# Nanobody design against an aminotransferase class III-fold enzyme

The target is an aminotransferase class III-fold pyridoxal phosphate-dependent enzyme from a Gammaproteobacteria bacterium.

Target sequence: MFERTLEIEPIFQEKIHSLKGENQIIDIRNIGLMGAVHFGSNGKTATEMSSSVFKHCYENDVLVRFSGEFIVLSPALIVQEEEIDRIIETIREGIQANS

Starting nanobody, numbered sequentially along the chain: EVQLQASGGGFVQPGGSLRLSCAASGALSDFGVMGWFRQAPGKEREFVSAIYWDPYGAHYYADSVKGRFTISRDNSKNTVYLQMNSLRAEDTATYYCAWLDLLSPGDDFDYWGQGTQVTVSS

Backbone model:
């Protein structure tokens, strides 16, 4: 119900949820342009994965946040549609590099 | 655990204004959304406005209130305001604030305040 009453950015929603199936991901959620990728543990702990993905993104000039088991994208980081693609693919690369 | 208290309701004539406040106690993370909702007797609760808690504070409005209502945050980051202008009879309702943390399980608001009554009477 909450989703119906906010302006939804369907491009962002489609792209962040495209991470479904990447290693250690157990949930993906978004509210408008704010999104979260939730990691579980598998060999590497969830926190090790989230911090490693954050570091990978930072090293590639992609500013995301991490908190515990989550990588978080905030509206301040998403200024253009082209940036959404770069952000999501950098997260994907970070997951794969730390698998 | 977040506790929310909505206040500022009252009686007002059509065309009048009221300012609602939602004070939060407890820690609010940068990963959440504070929302305003309203419910008239016998009707479903409906979304009014929301503001993201991240530093840039993007915000949204229901179509029925756009141009008349303004949501804002205090410098303290623990209080949200809803400035309601050009009030109409159909704005009469109990107004609630609610908090959703994106990092908590579920897809609905986790914490709800006590409501504050707004009555617009001709």
């Amino acid at each position: 119900m909450f989703e119906r009453t906010l302006e939804i950015e369907p491009i962002f929603q489609e792209k962040i949820h495209s991470l479904k199936g990447e290693n250690q991901i157990i949930d993906i959620r978004n509210i408008g342009l704010m999104g979260a990728v939730h990691f579980g543990s598998n060999g590497k702990t969830a926190t090790e994965m989230s911090s490693s993905v954050f570091k990978h993104c930072y090293e590639n000039d992609v500013l995301v946040r991490f908190s515990g088991e989550f990588i978080v994208l905030s509206p301040a980081l998403i200024v253009q549609e082209e940036e959404i693609d770069r952000i999501i693919e950098t997260i994907r690369e970070g997951i794969q590099a730390n698998s | 655990e977040v506790q929310l208290q909505a206040s500022g309701g009252g009686f007002v004539q059509p065309g009048g204004s009221l300012r609602l406040s939602c004070a939060a106690s407890g820690a609010l993370s940068d990963f959440g959304v504070m929302g305003w909702f309203r419910q008239a007797p016998g009707k479903e609760r409906e979304f009014v406005s929301a503001i993201y808690w991240d530093p840039y504070g993007a915000h949204y409005y229901a179509d029925s209130v756009k141009g008349r209502f303004t949501i804002s945050r205090d410098n303290s980051k623990n209080t949200v305001y809803l400035q309601m202008n050009s009030l109409r009879a159909e704005d009469t309702a109990t107004y609630y604030c609610a908090w959703l943390d994106l990092l908590s399980p579920g897809d609905d608001f986790d914490y709800w305040g006590q409501g504050t009554q707004v009555t617009v009477s001709s």

All structures and effects on binding here are computed, and none has been tested by experiment.

## CDR3 near target R29 and I31

Round 1 makes P105R, replacing a binder proline that grazes target R29. Predicted target engagement is comparable to that of the starting design, which remains the baseline. The arginine finds no lasting partner, so its charge probably adds little.

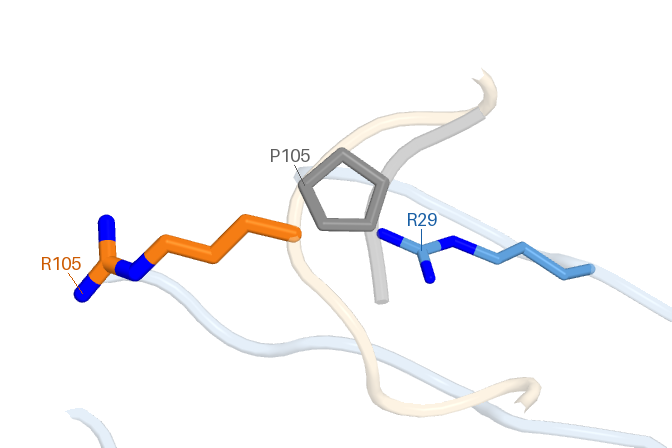
P105R beside target R29, with the old side chain gray, the new one orange and the target blue. The close-ups each come from a single predicted structure, whose polar contacts are dashed; only those that persist from model to model count as bonds in the text.

Round 2 makes F109Y, where the binder's phenylalanine has no stable contact. Put simply, the mutation is predicted to make the binder stick more tightly, and it joins the baseline. The tyrosine also lacks a stable contact, but in CDR2, D54 gains a hydrogen bond to target S74, Y56 meets target F2, and H59 pairs backbones with F2. Any effect of the added hydroxyl seems indirect.

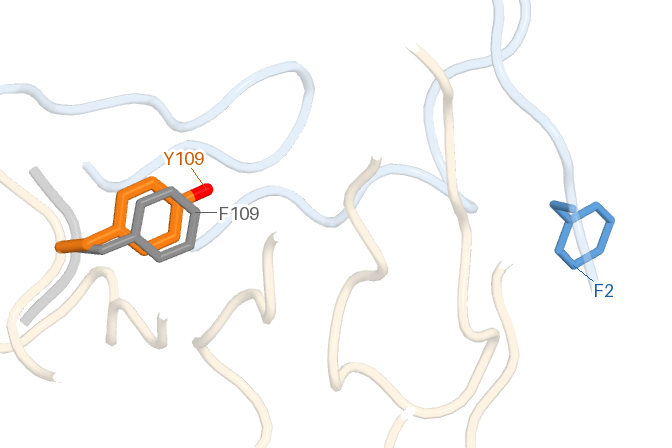
F109Y, shown with target F2.

Round 3 makes L100A, trimming a leucine that rests against target I31. Predicted binding is improved, and the mutation is kept. Alanine only brushes I31, while binder P55 now meets target R65. A smaller side chain may let the surrounding loops settle better.

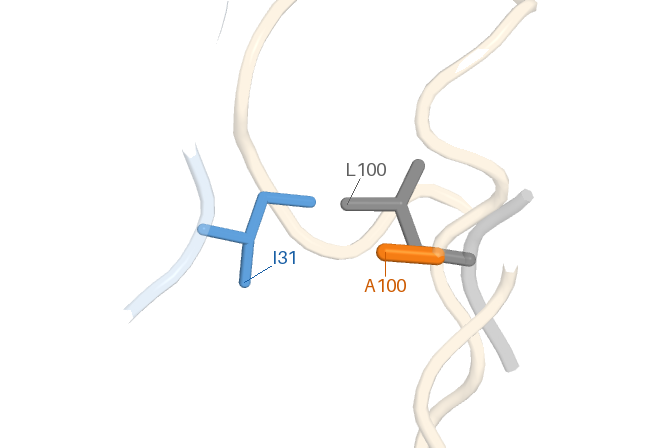
L100A beside target I31.

## CDR1 and CDR3 around target M34 and R65

Round 4 combines F31L and G106L. Binder F31 lies against target R65, S67 and V72, while G106 skims target R29. Modeled engagement falls far below the baseline, and both mutations are dropped. L31 keeps only V72, and L106 has no lasting contact. Binder Y60 gains target T5, but P55 loses R65 and Y56 loses F2. Leucine may cover this patch less well than a flat ring, though either mutation could be responsible.

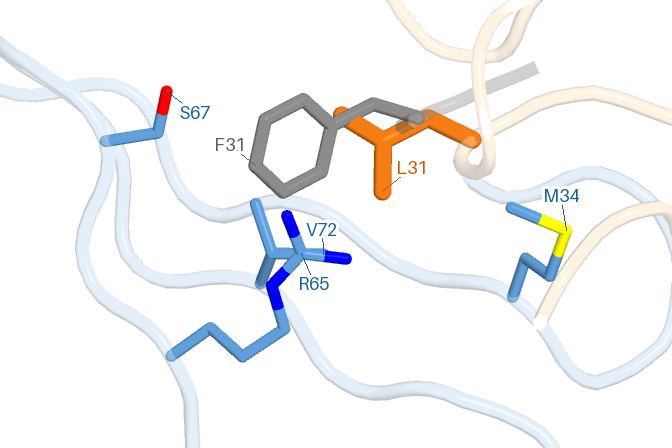
F31L among target M34, R65, S67 and V72.

Round 5 makes G32N at a binder glycine in faint contact with target M34. The binder is expected to stick less tightly, so glycine stays. Asparagine makes no stable contact, and binder D54 and P55 lose target S74 and R65, respectively. The loop may need glycine's small size or backbone freedom.

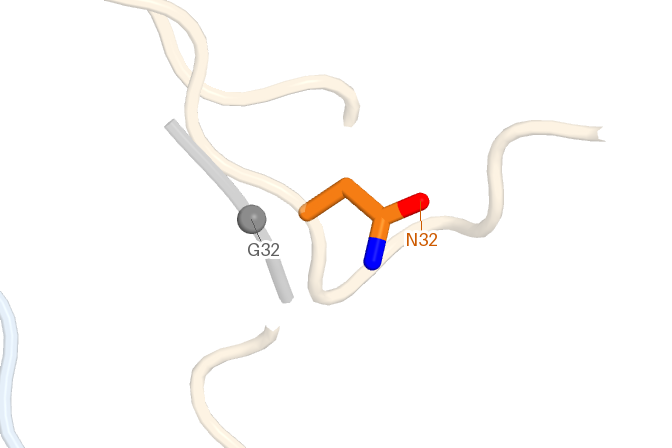
G32N, with no target residue close enough to draw.

Round 6 pairs F31L with Y109H, changing the ring on target R65, S67 and V72 and a tyrosine that now grazes target I31. Predicted binding is impaired, and the baseline stands. The pose shifts, leaving L31 only skimming target M34, R65 and V72, and H109 without a steady partner. Binder V33 and F37 reach the target's N-terminus, while D54, P55 and Y56 lose contacts. This again suggests that F31 matters, without isolating it.

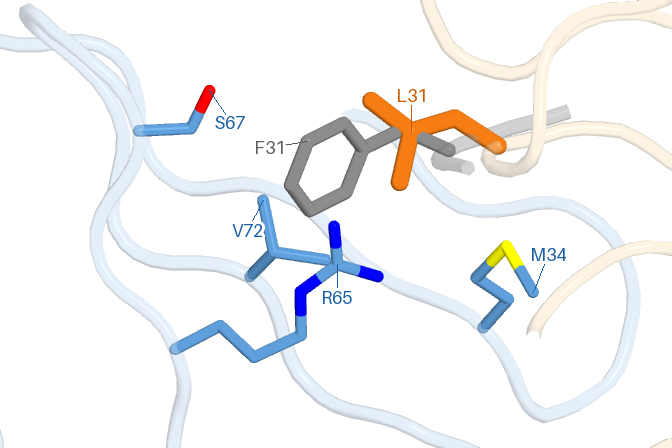
F31L, shown with target M34, R65, S67 and V72.

Round 7 combines G32N and Y109F, at residues lightly touching target M34 and I31, respectively. Computed engagement is reduced, and neither is kept. Neither new residue holds a contact, and binder P55 loses target R65. G32N is unfavorable alone, so the cost of removing the hydroxyl is unclear here.

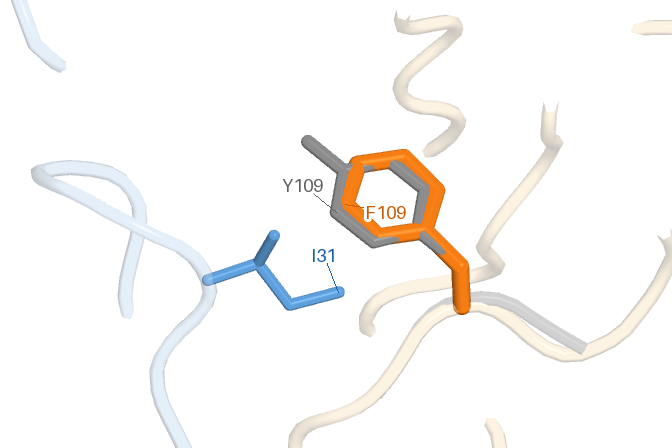
Y109F near target I31.

## CDR2 and its neighbors around target S74 and P75

Round 8 makes D30Y and D54S. Binder D30 forms a salt bridge with target R65, while D54 lies against target M34 and hydrogen-bonds to S74. The pair is predicted to loosen the binder's grip greatly and is discarded. Y30 merely brushes M34, and S54 hardly reaches S74. Losing both polar interactions plausibly explains the drop, though their shares cannot be separated.

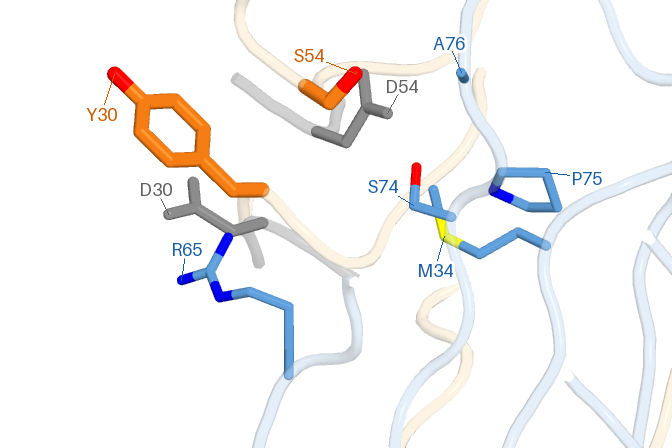
D54S and D30Y with target M34, R65, S74, P75 and A76.

Round 9 makes Y52F. This tyrosine hydrogen-bonds to the backbone of target I31 and L33 and sits against M34 and P75. Predicted binding is severely impaired, so tyrosine stays. Phenylalanine still touches I31, M34 and P75 but loses the hydrogen bonds. Elsewhere, binder Y60 gains target L33 and P55 loses R65. The hydroxyl probably anchors the ring to the target backbone in a way that nonpolar contact cannot replace.

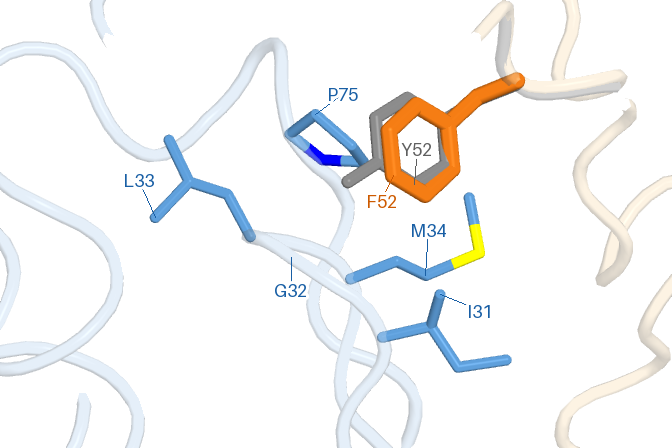
Y52F with target I31, G32, L33, M34 and P75.

Round 10 makes A58I, enlarging an alanine that touches target P75. Modeled engagement is comparable to the baseline, which is unchanged. Isoleucine reaches target F2, R4, P75 and A76, but binder D54 and P55 lose S74 and R65. The gains and losses may cancel.

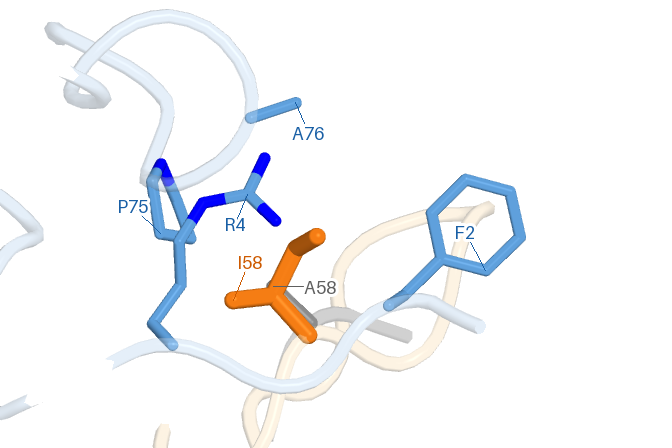
A58I among target F2, R4, P75 and A76.

## CDR3 and CDR2 along the target's strands

Round 11 combines P55S and L103P. Binder P55 rests on target R65, while L103 touches target F70 and forms a backbone hydrogen bond with R29. The binder is predicted to stick far less tightly, and the pair is dropped. No reliable pose emerges, so new contacts cannot be assigned. Proline lacks a backbone NH and could distort CDR3, but P55S may also contribute.

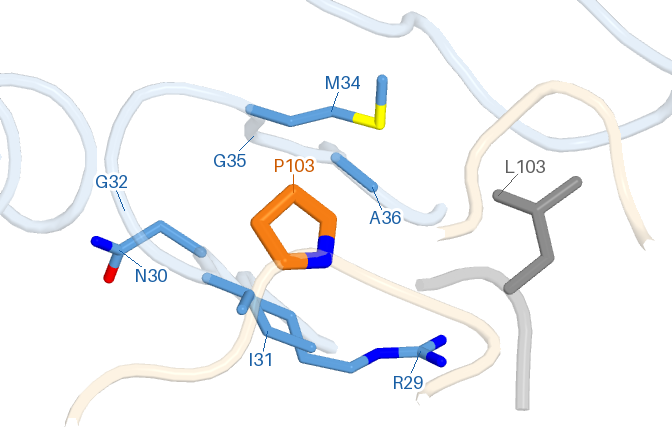
L103P laid onto the earlier design's pose, with target R29, N30, I31, G32, M34, G35 and A36.

Round 12 makes Y109K, replacing the tyrosine at the edge of target I31. Computed binding is impaired, and tyrosine is retained. Lysine finds no steady partner and the pose shifts: binder L103 gains target V72, while D54, P55 and H59 lose their links to S74, R65 and F2. Since tyrosine also outperforms phenylalanine, its ring and hydroxyl may together help position the loops.

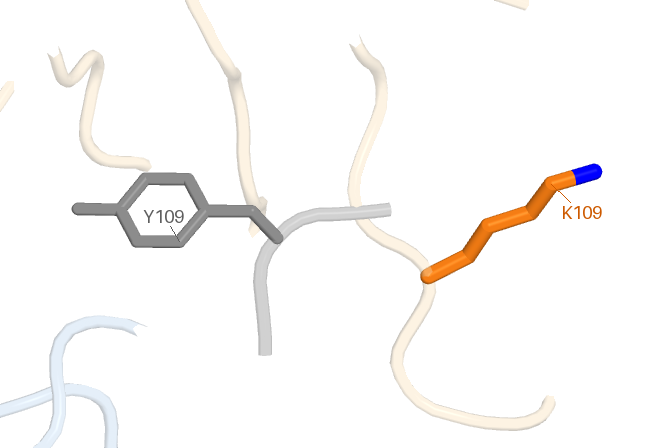
Y109K with the old binder laid onto the new pose, and no target residue close enough to draw.

## Contacts with target R65, R29 and the N-terminal loop

Round 13 combines D30E and A58I, changing the salt bridge partner of target R65 and the alanine on target P75. Predicted engagement is improved, and both enter the baseline. E30 keeps the salt bridge, I58 touches target F2, R4, P75 and A76, and binder D54 and P55 again lose S74 and R65. Because A58I alone is neutral, the gain likely comes from glutamate's longer reach, by itself or together with isoleucine.

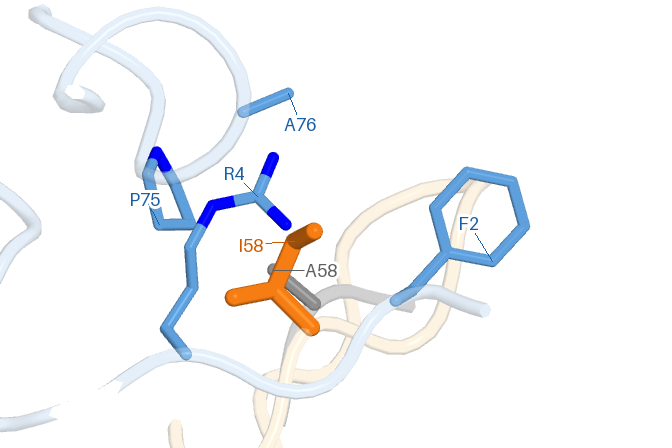
A58I, shown with target F2, R4, P75 and A76.

Round 14 makes S104G and D107G. The backbone of binder S104 hydrogen-bonds to target R29, and D107 skims R29, N30 and I31. The binder is expected to hold on more tightly, and both mutations are carried forward. G104 keeps the bond, and G107 grazes R29 and I31. Binder P105 adds a backbone hydrogen bond to R29, and L103 gains target V72. Added flexibility may let CDR3 fit more closely, though neither glycine is tested alone.

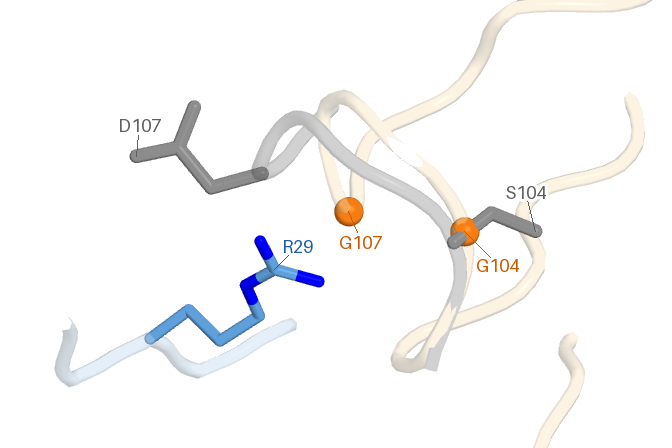
D107G and S104G near target R29, with the old binder laid onto the new pose.

Round 15 makes E30D and P105Y, at the salt bridge to target R65 and the new backbone bond to target R29. Predicted binding is impaired, so the baseline holds. D30 now scarcely reaches R65, and Y105 has no lasting contact. Either lost interaction could account for the decline.

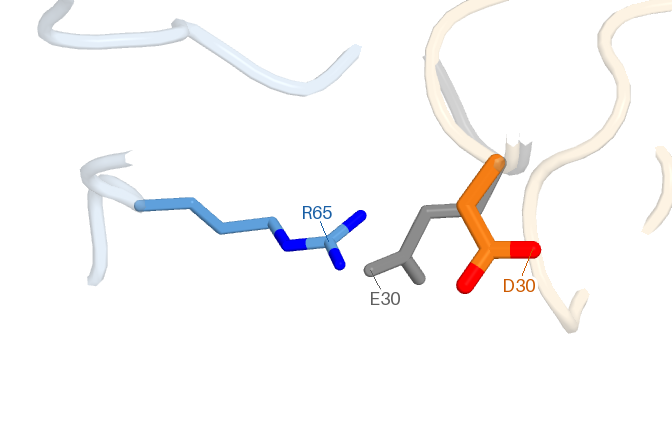
E30D beside target R65.

Round 16 combines Y56A and G106N. Binder Y56 lies against target F2 and A76, and G106 brushes target R29. Modeled engagement is comparable to the baseline, and the pair is not adopted. A56 only grazes target M1 and F2, while N106 remains in light contact with R29. The Y56 ring appears dispensable, at least in this pairing.

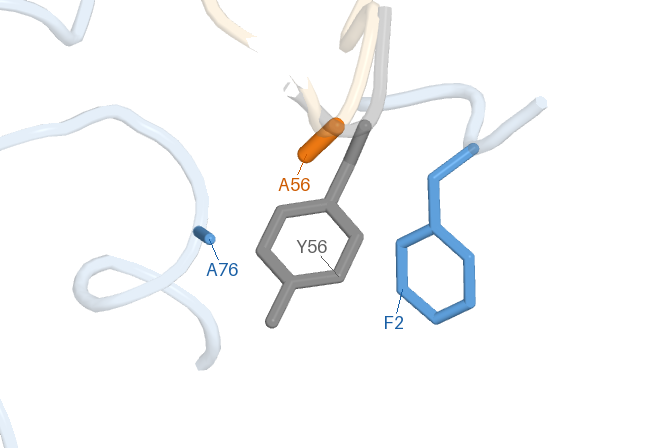
Y56A with target F2 and A76.

Round 17 makes L102F and G104W. Both old residues hydrogen-bond to target R29 through their backbones, and L102 nestles among R29, N30, I31, M34, G35 and A36. The binder is predicted to stick far less tightly, and neither mutation is kept. It cannot be placed on the target with confidence. One or both large rings may crowd this closely fitted loop.

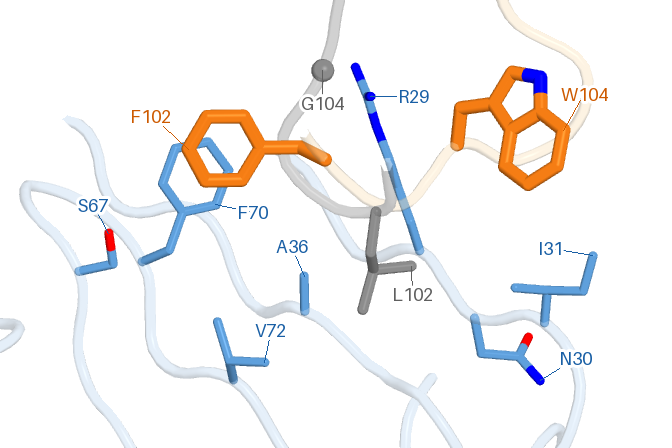
L102F and G104W with target R29, N30, I31, A36, S67, F70 and V72.

## The whole interface

The best design is the baseline from round 14, carrying D30E, A58I, L100A, S104G, D107G and F109Y. Its predicted binding is far better than that of the starting design, and its interface is modeled with confidence.

Final sequence: EVQLQASGGGFVQPGGSLRLSCAASGALSEFGVMGWFRQAPGKEREFVSAIYWDPYGIHYYADSVKGRFTISRDNSKNTVYLQMNSLRAEDTATYYCAWADLLGPGGDYDYWGQGTQVTVSS

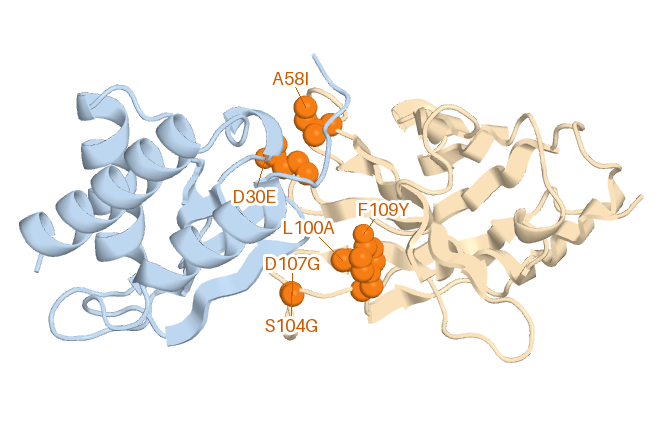
The final complex, with the target pale blue, the binder pale orange and side chains that differ from the start as orange spheres.

The predictions favor a CDR3 that sets L102 into the target patch around I31 and M34, lays L103 on F70 and V72, and offers backbone hydrogen bonds to R29 from positions 102, 104 and 105. Small residues suit the rest of this loop, with alanine at 100 and the glycine pair at 104 and 107, while tyrosine is preferred at 109.

In CDR2, they favor Y52 with its hydroxyl directed at the target backbone. I58 and H59 meet the target's N-terminal loop, although extra bulk at 58 brings no gain alone. In CDR1, they favor an acid at 30 facing target R65, preferably glutamate alongside I58, followed by an aromatic F31 and glycine at 32.

The predictions argue against removing the Y52 hydroxyl, or placing asparagine at binder position 32 or lysine at 109. On the less direct evidence of paired mutations, they also disfavor losing the acids at 30 and 54, leucine at 31, proline at 103, and large rings at 102 and 104.